# Substitutions in a nanobody designed against a BON domain protein

The target was a BON domain-containing protein from Enterobacteriaceae.

Target sequence: HADRHDSNEPVTDTWITTKVKADLLASSNVPGTEIKVETVNGVVSLSGTVASQAEKDKAVTTAKGIKGVTRVDAAALKVSAAAKR

Starting nanobody, numbered sequentially rather than by an antibody scheme: QVQLQESGGGLVQAGGSLRLSCAASGNGIIILKMGWYRQAPGKERELVASITLTGITNYADSVKGRFTISRDNAKNTVYLQMNSLKPEDTAVYYCAAAGQRIDSSGRLVGPPSYYWGQGTQVTVSS

Modelled complex:
């Protein structure tokens, strides 16, 4: 888990997380694969599994578009063809 | 739990307008996305329009330019303004919401869940 006690702005980070989660749902009609989102001092970490590299790239772009995000770390977001189609 | 209360459906002549409303209520849940789906007899339920907490909208191609979705986040209420209605728009319209539980510290808990209204009939006569 991200170490929230290192954040200078924990309420702001929580709102960034919420907005990123909301916008990741914009192109989905059915919730299937959950992308976990955590934010510490404007750095958004994405983890979980998506069905394609295109979906991973869109998730990163979506997170980068949220006000207050300084960097997106998606190393733990894996692509698997068995994930939701 | 989230409860969705729809209003505004009815019978209208082709070329007319209707405004649908849907209010979401529930404790301990933040509503990340709201939208409208419709289902005509013999057809699958299809997305009409959706809007996220941050205002990102999506529309079915068949309603672009005629329907407008909007949202009042303070009231957790979504609206669908339907203009230039056609007989093809006749369907049961369902409000839907994607909600996620928040804990006492404000953190998102678990995965999002989808909630559905009971539907409201829209009938467009020629």
């Amino acid at each position: 888990h991200a170490d929230r006690h290192d954040s200078n702005e924990p309420v702001t980070d929580t709102w960034i997380t919420t907005k990123v989660k909301a916008d990741l749902l914009a192109s989905s009609n059915v919730p299937g694969t959950e992308i976990k989102v955590e934010t510490v001092n404007g750095v958004v970490s994405l983890s979980g599994t998506v069905a394609s590299q295109a979906e991973k790239d869109k998730a990163v772009t979506t997170a980068k578009g949220i006000k207050g995000v300084t960097r997106v770390d998606a190393a733990a977001l894996k692509v698997s063809a068995a994930a939701k189609r | 739990q989230v409860q969705l209360q729809e209003s505004g459906g009815g019978l209208v002549q082709a070329g007319g307008s209707l405004r649908l409303s849907c209010a979401a209520s529930g404790n301990g849940i933040i509503i990340l996305k709201m939208g409208w789906y419709r289902q005509a007899p013999g057809k699958e339920r299809e997305l009409v329009a959706s809007i996220t907490l941050t205002g990102i909208t999506n529309y079915a191609d068949s309603v672009k330019g005629r329907f407008t979705i909007s949202r009042d986040n303070a009231k957790n209420t979504v609206y669908l303004q339907m203009n230039s209605l056609k007989p093809e728009d006749t369907a049961v319209y369902y409000c839907a919401a994607a909600g996620q539980r928040i804990d006492s510290s404000g953190r998102l808990v678990g995965p999002p869940s989808y909630y559905w209204g009971q539907g409201t009939q829209v009938t467009v006569s020629s």

All structures and changes in binding described here were predicted by computer, and none was measured in an experiment.

1. The first design carried L32→F in CDR1 of the nanobody, and its predicted affinity was much lower than that of the starting sequence. L32 had rested against A22 and L25 on a helix of the target. With phenylalanine there, the model could not place the nanobody with confidence. Both side chains are hydrophobic, so the likely difficulty was fitting a larger, rigid ring into a space suited to leucine. The starting sequence remained the working design.

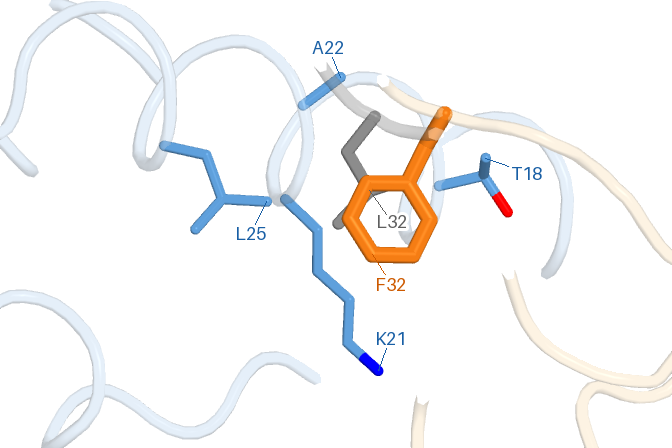
Nanobody substitution L32→F, with the old side chain in gray, the new one in orange, and target residues T18, K21, A22 and L25 in blue. Here and below, any dashes link polar atoms that lie close in one sampled model; only those that persist from model to model count as bonds in the text.

2. L53→G, in CDR2, was strongly disfavored by the calculation. The leucine had only grazed target W15, T18 and A22, yet without it no reliable binding mode emerged. Such light contacts did not readily explain so large a loss. The side chain may have sheltered a nonpolar patch, or glycine may have made the loop too flexible. L53 was kept.

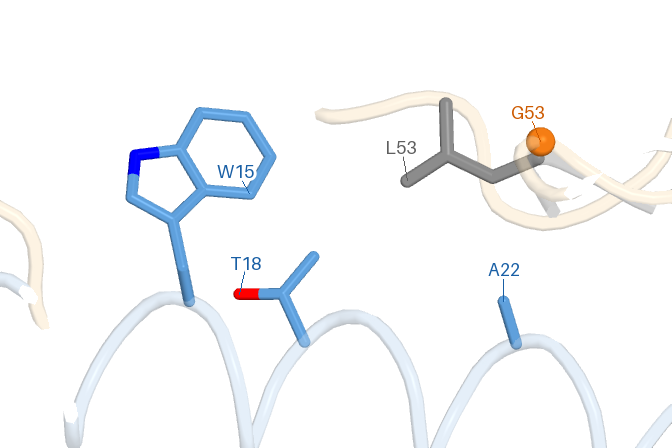
L53→G overlaid on the earlier design's pose, with target W15, T18 and A22.

3. With T52→Y, also in CDR2, the modelled interaction became far weaker. T52 had lain against target A22 and A26 and formed a hydrogen bond to target D23, whereas the tyrosine variant had no well-defined position on the target. Alanines let a partner come very close to a helix, and a bulky aromatic ring probably prevented that approach. The substitution was dropped.

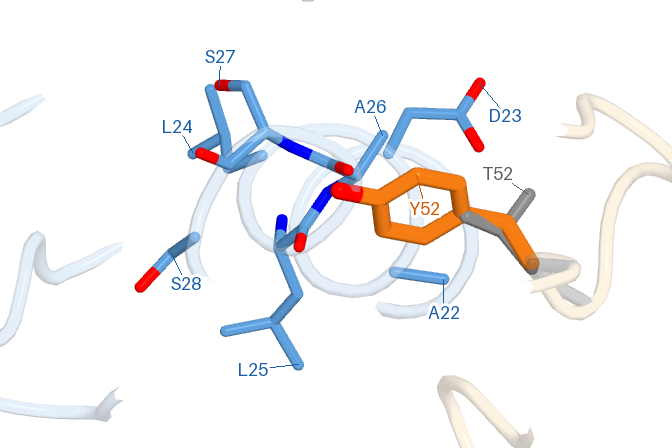
T52→Y superimposed on the earlier design's pose, beside target residues A22 through S28.

4. In CDR3, G110→N left predicted affinity about the same. The glycine had made only a glancing contact with target E34, and the asparagine found no consistent partner. An amide that stays in water generally adds little to an interface, which would account for the result. The working design kept G110.

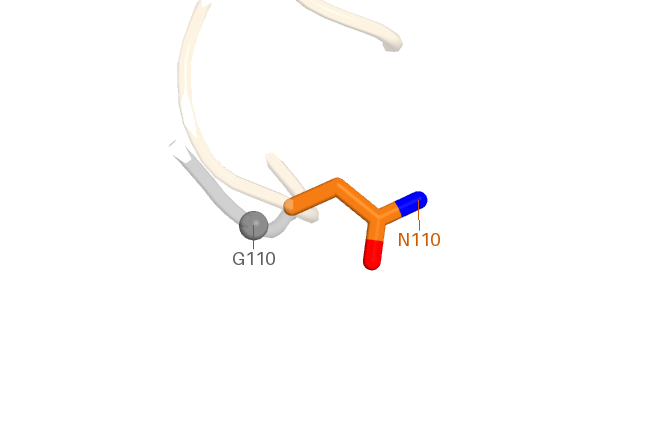
G110→N in the nanobody, with no target residue near enough to be drawn.

5. G110→A, at the same position, was neither favored nor disfavored by the calculation. Alanine also gave up the faint contact with target E34 without forming a lasting replacement. Since glycine, asparagine and alanine fared alike, this position appeared to lie outside the important part of the interface and not to need the backbone freedom of glycine. The alanine was not adopted.

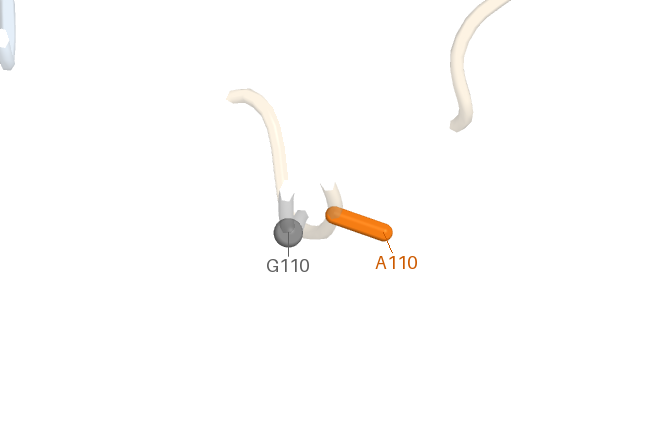
G110→A in the nanobody, with no target residue within drawing distance.

6. A design with T54→G in CDR2 was much less likely to bind, by the model. T54 had sat against target K19 and D23 and made a hydrogen bond to the aspartate. Once its side chain was gone, the arrangement of the complex became uncertain. Threonine offers both a hydroxyl that can pair with a carboxylate and a methyl group for packing, and losing these, perhaps along with some loop rigidity, plausibly caused the drop. T54 stayed.

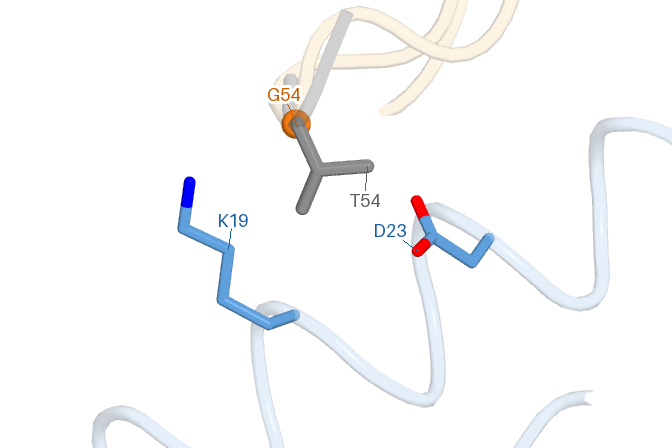
T54→G next to target K19 and D23.

7. Predicted affinity fell sharply with L53→D in CDR2. In place of the leucine's light contacts with target W15, T18 and A22, there was no dependable docking at all. A carboxylate is costly to remove from water beside a largely nonpolar surface, but charge could not explain the earlier glycine result. The simplest inference covering both was that the hydrophobic bulk of leucine mattered, either to the interface or to the shape of the loop. The working design was unchanged.

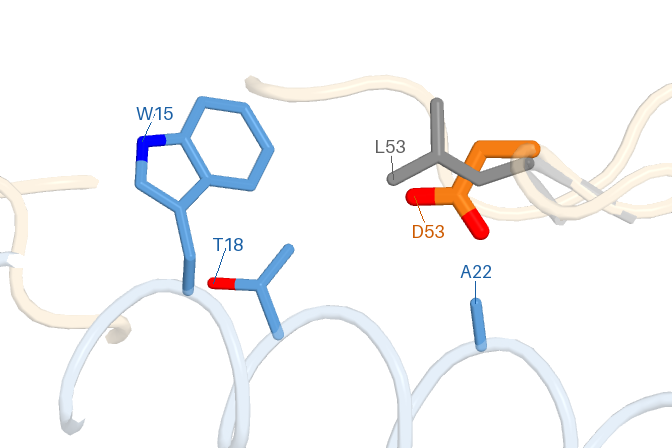
L53→D overlaid on the earlier design's pose, with target W15, T18 and A22.

8. S105→Q, in CDR3, was favored by the calculation. Serine had made no persistent contact with the target, while glutamine just reached target T14. A longer polar side chain can extend toward a partner while remaining partly in water, which may have suited this peripheral site, although so slight a contact did not fully explain the gain. Q105 became part of the working design.

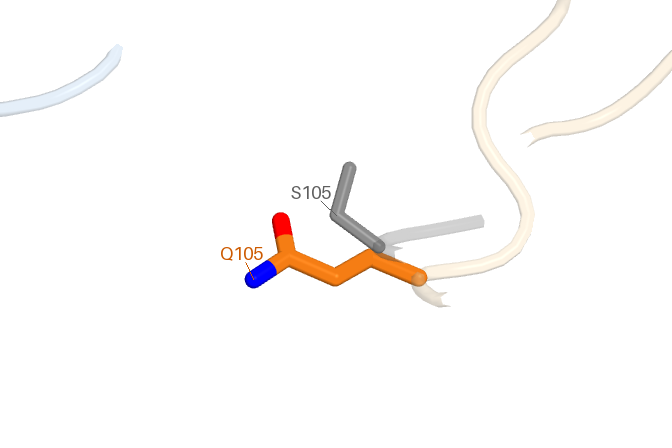
S105→Q in the nanobody, with no target residue close enough to be shown.

9. Adding Q100→V in CDR3 to this working design made the modelled interaction far weaker. Q100 had only brushed target K21, but the valine variant could not be positioned reliably. Valine is shorter, branches near the backbone and has no side-chain oxygen to accept a hydrogen bond from lysine. Either the lost polar reach or a change in loop shape may have mattered, as the old contact alone seemed too small to be the cause. Q100 was retained.

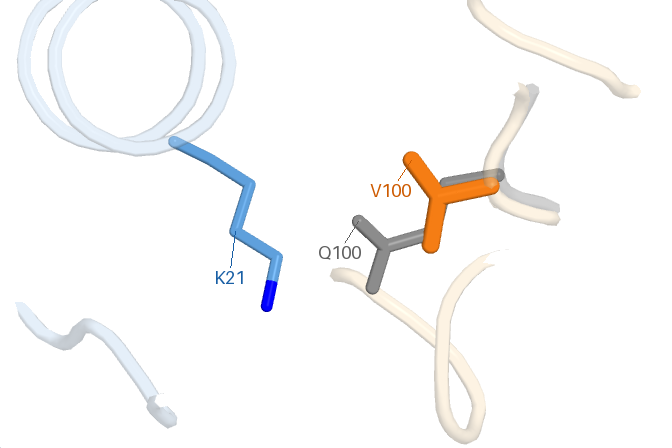
Q100→V superimposed on the earlier design's pose, near target K21.

10. T54→G in CDR2 was tried again, now alongside Q105, and predicted affinity was much lower than for the working design. As before, threonine had contacted target K19 and D23 and hydrogen bonded to the latter, and glycine yielded no convincing complex. The gain in CDR3 evidently did not make this CDR2 anchor dispensable, and T54 remained.

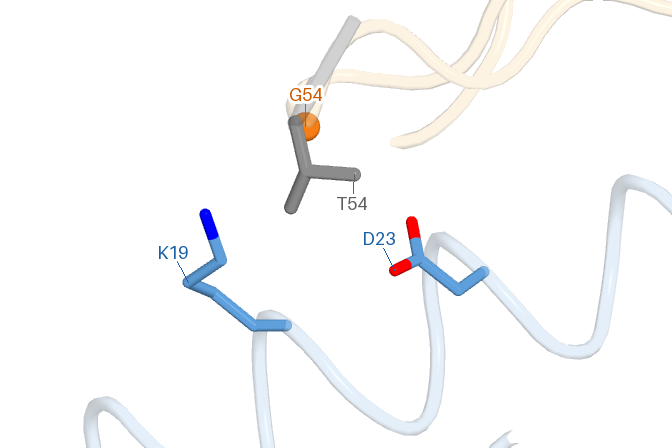
T54→G in the Q105 nanobody, with target K19 and D23.

11. The CDR1 substitution K33→S was heavily disfavored by the calculation. K33 had lain against target L25 and formed a hydrogen bond to its backbone, whereas serine left the model unsure where the nanobody belonged. Lysine combines a long hydrocarbon stem with a terminal amine that can donate to a backbone carbonyl. Serine can also donate a hydrogen bond, but it was probably too short for either role. The lysine was kept.

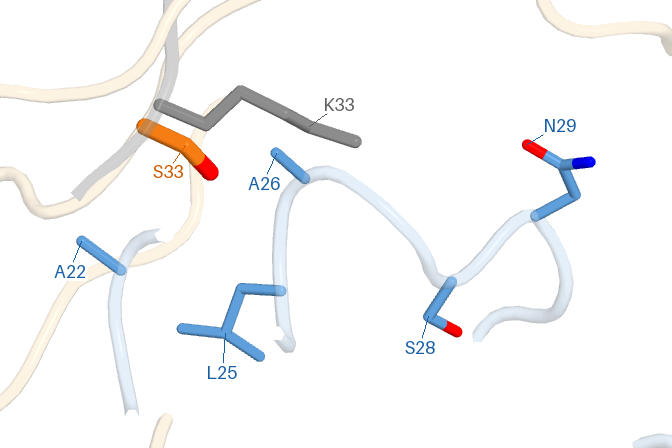
K33→S among target A22, L25, A26, S28 and N29.

12. With L108→V in CDR3, the modelled interaction was about as strong as before. Leucine had leaned on target K21, and valine met target T17 instead. Elsewhere, nanobody L32 gained contact with target T18, nanobody Q100 formed a hydrogen bond to target K21, and the backbone of nanobody G106 formed one to target T14. These additions may simply have offset what the shorter side chain gave up, a reminder that new contacts need not raise predicted affinity. The working design retained L108.

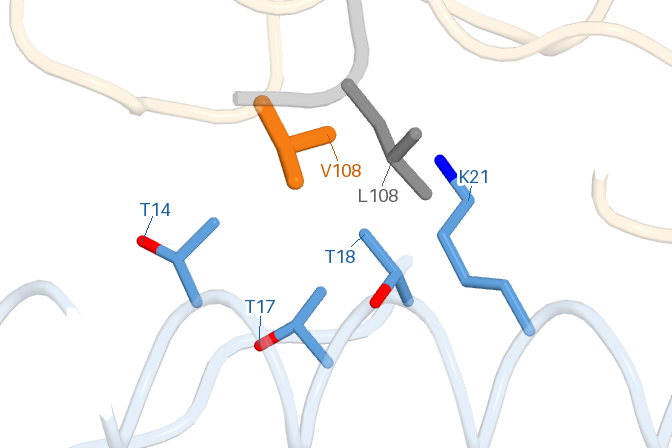
L108→V alongside target T14, T17, T18 and K21.

13. A design carrying T52→V in CDR2 was more likely to bind, by the model. Valine preserved the contacts with target A22 and A26 and gave up the hydrogen bond to target D23. It has nearly the shape of threonine, with a methyl in place of the hydroxyl, so it probably matched the two alanines better without the crowding suspected for tyrosine. A hydrogen bond does not always repay the cost of taking its partners out of water. V52 joined Q105 in the working design.

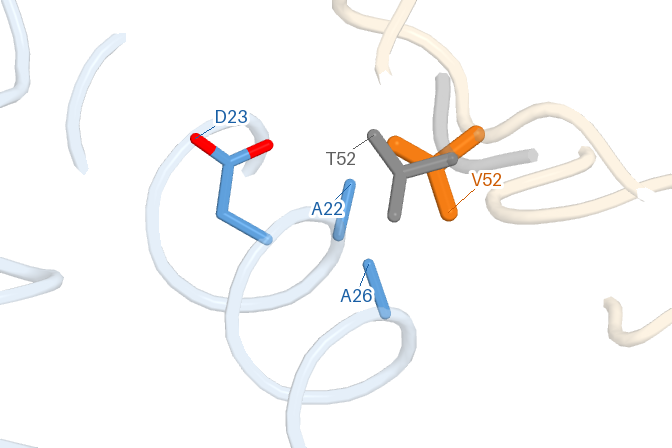
T52→V facing target A22, D23 and A26.

14. G106→V, in CDR3, gave higher predicted affinity. Glycine had scarcely reached target T14, whereas valine settled against target V11 and T14 and made a backbone hydrogen bond to that threonine. Nanobody Q100 also gained a hydrogen bond to target K21, and nanobody L108 gained contact with target T14, while nanobody P112 lost its contact with target K21. The branched side chain probably covered exposed nonpolar surface on the helix and steadied the loop against it. V106 was carried forward with V52 and Q105.

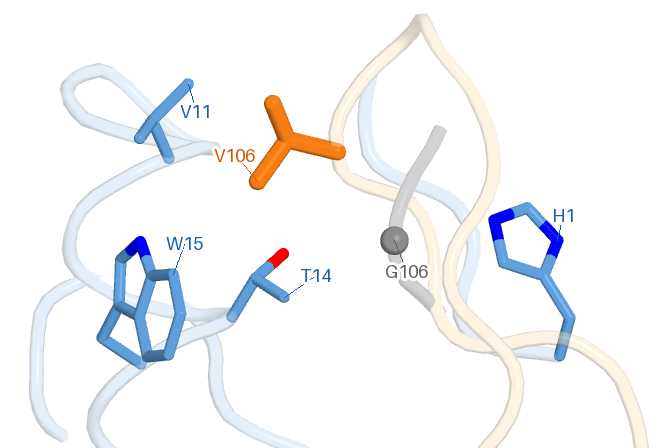
G106→V with target H1, V11, T14 and W15.

15. When V52→F was introduced in CDR2, the modelled interaction weakened greatly. The valine had fitted against target A22 and A26, but phenylalanine gave no trustworthy placement. This matched the tyrosine result and suggested that hydrophobicity helped here only within a size limit: both small branched residues were accommodated, and neither aromatic residue was. V52 stayed in the working design.

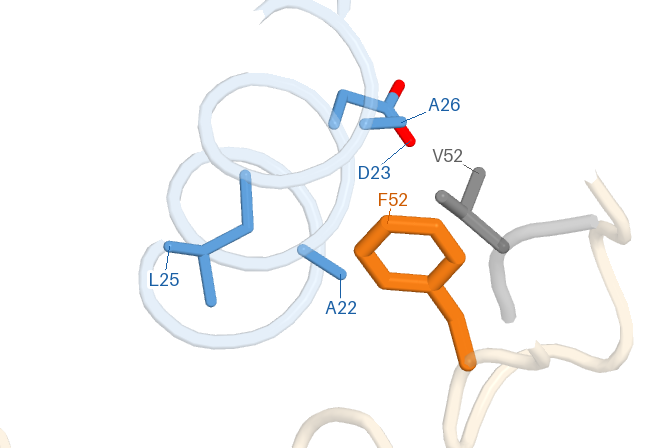
V52→F beside target A22, D23, L25 and A26.

16. V106→N, in CDR3, was disfavored by the calculation. Asparagine merely skimmed target T14, losing the valine's close fit with target V11 and T14 as well as the backbone hydrogen bond. The neighboring changes also reversed: nanobody Q100 lost its bond to target K21, nanobody L108 left target T14, and nanobody P112 returned to target K21. Because this resembled the glycine pattern, the benefit of valine seemed to come from its nonpolar, branched shape rather than from having any side chain at all. V106 was kept.

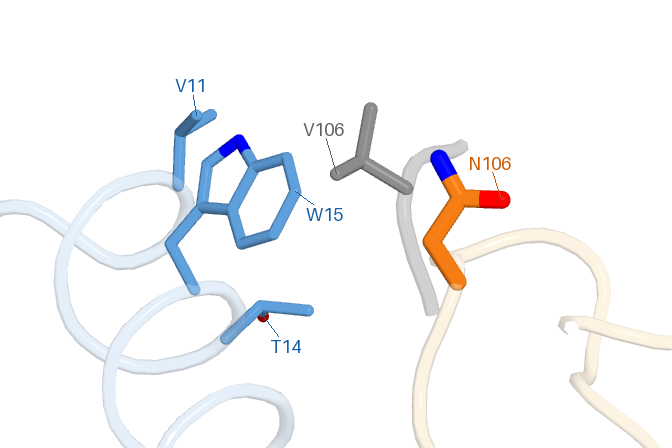
V106→N near target V11, T14 and W15.

17. Predicted affinity was far lower after I56→H in CDR2. In the working design, I56 lay against both target D23 and A26, and histidine kept only the alanine contact. A flat, polar ring probably followed the helix surface less closely than the branched hydrocarbon did. It may also have given less shelter to the hydrogen bond between nanobody T54 and target D23, though the contacts did not establish this. The substitution was set aside.

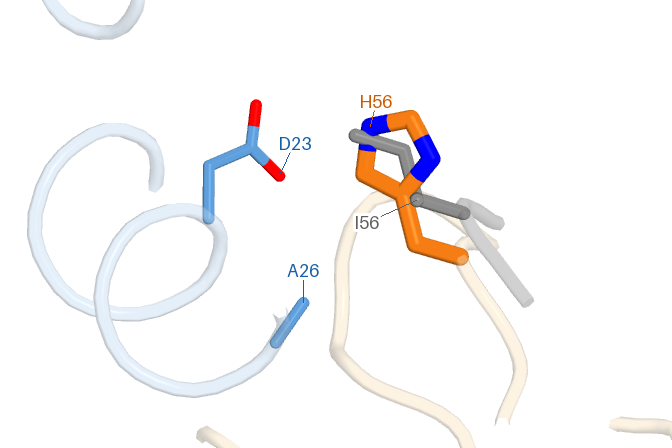
I56→H next to target D23 and A26.

18. A design with I30→V in CDR1 was about as likely to bind as the working design, by the model. I30 had contacted target W15 and T18, while valine, one carbon smaller, reached only the tryptophan. Nanobody I102 also came into contact with target W15, possibly making up the difference. The site tolerated this modest trimming, but I30 was retained.

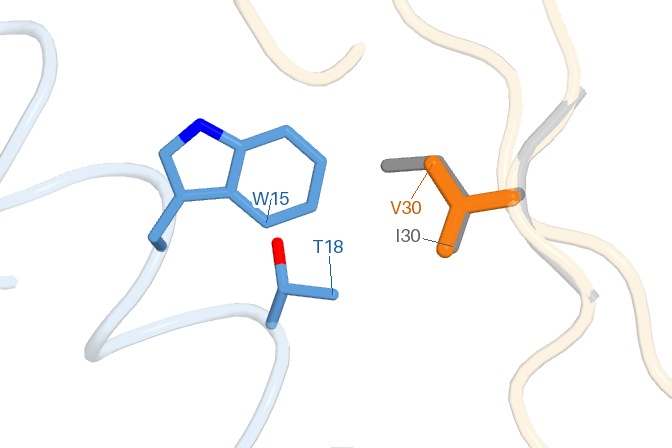
I30→V with target W15 and T18.

The best design overall was design 14, which combined T52→V, S105→Q and G106→V. Its predicted affinity was much higher than that of the starting nanobody, and its interface was modelled with confidence.

Final nanobody: QVQLQESGGGLVQAGGSLRLSCAASGNGIIILKMGWYRQAPGKERELVASIVLTGITNYADSVKGRFTISRDNAKNTVYLQMNSLKPEDTAVYYCAAAGQRIDSQVRLVGPPSYYWGQGTQVTVSS

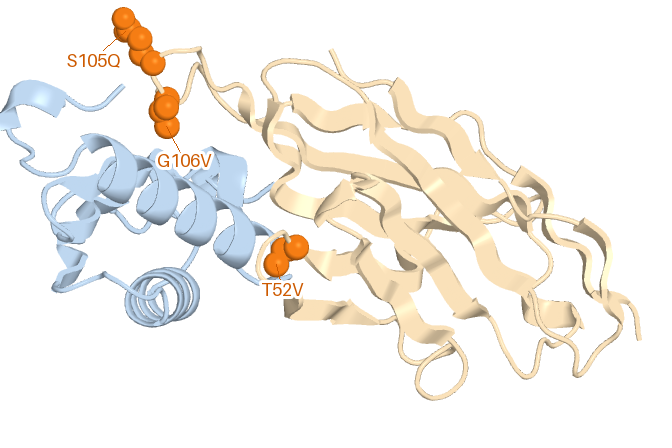
The whole final complex, with the target in pale blue, the nanobody in pale orange, and the side chains that differ from the start as orange spheres.

For this target, the predictions favored a binder that covered the helical surface from target V11 to A26 with aliphatic side chains and a few well-placed hydrogen bonds. In CDR1, I30 met target W15 and T18, with valine an acceptable alternative, and L32 met target A22 and L25, while the long K33 reached the backbone of target L25. In CDR2, a small branched residue at position 52, preferably valine, suited target A22 and A26. Nanobody T54 supplied a hydrogen bond to target D23, and nanobody I56 covered target D23 and A26.

In CDR3, the calculation favored valine at position 106 against target V11 and T14, and glutamine at positions 100 and 105. In the final model, Q100 hydrogen bonded to target K21 and the backbone of Q105 to target R4. Nanobody L108 spanned target T14, T17 and K21, although valine served about equally well. Nanobody R107 lay against target R4 despite their like charges, and no substitution tested that pairing.

The predictions argued against aromatic rings at nanobody positions 32 and 52, against histidine at 56 or asparagine at 106, and against cutting back K33, T54 or Q100. They also favored keeping L53 over glycine or aspartate. Light contact was a poor guide to what could be changed: nanobody G110 tolerated both replacements, whereas L53 and Q100 looked similarly marginal when substituted, yet predicted affinity fell steeply without them.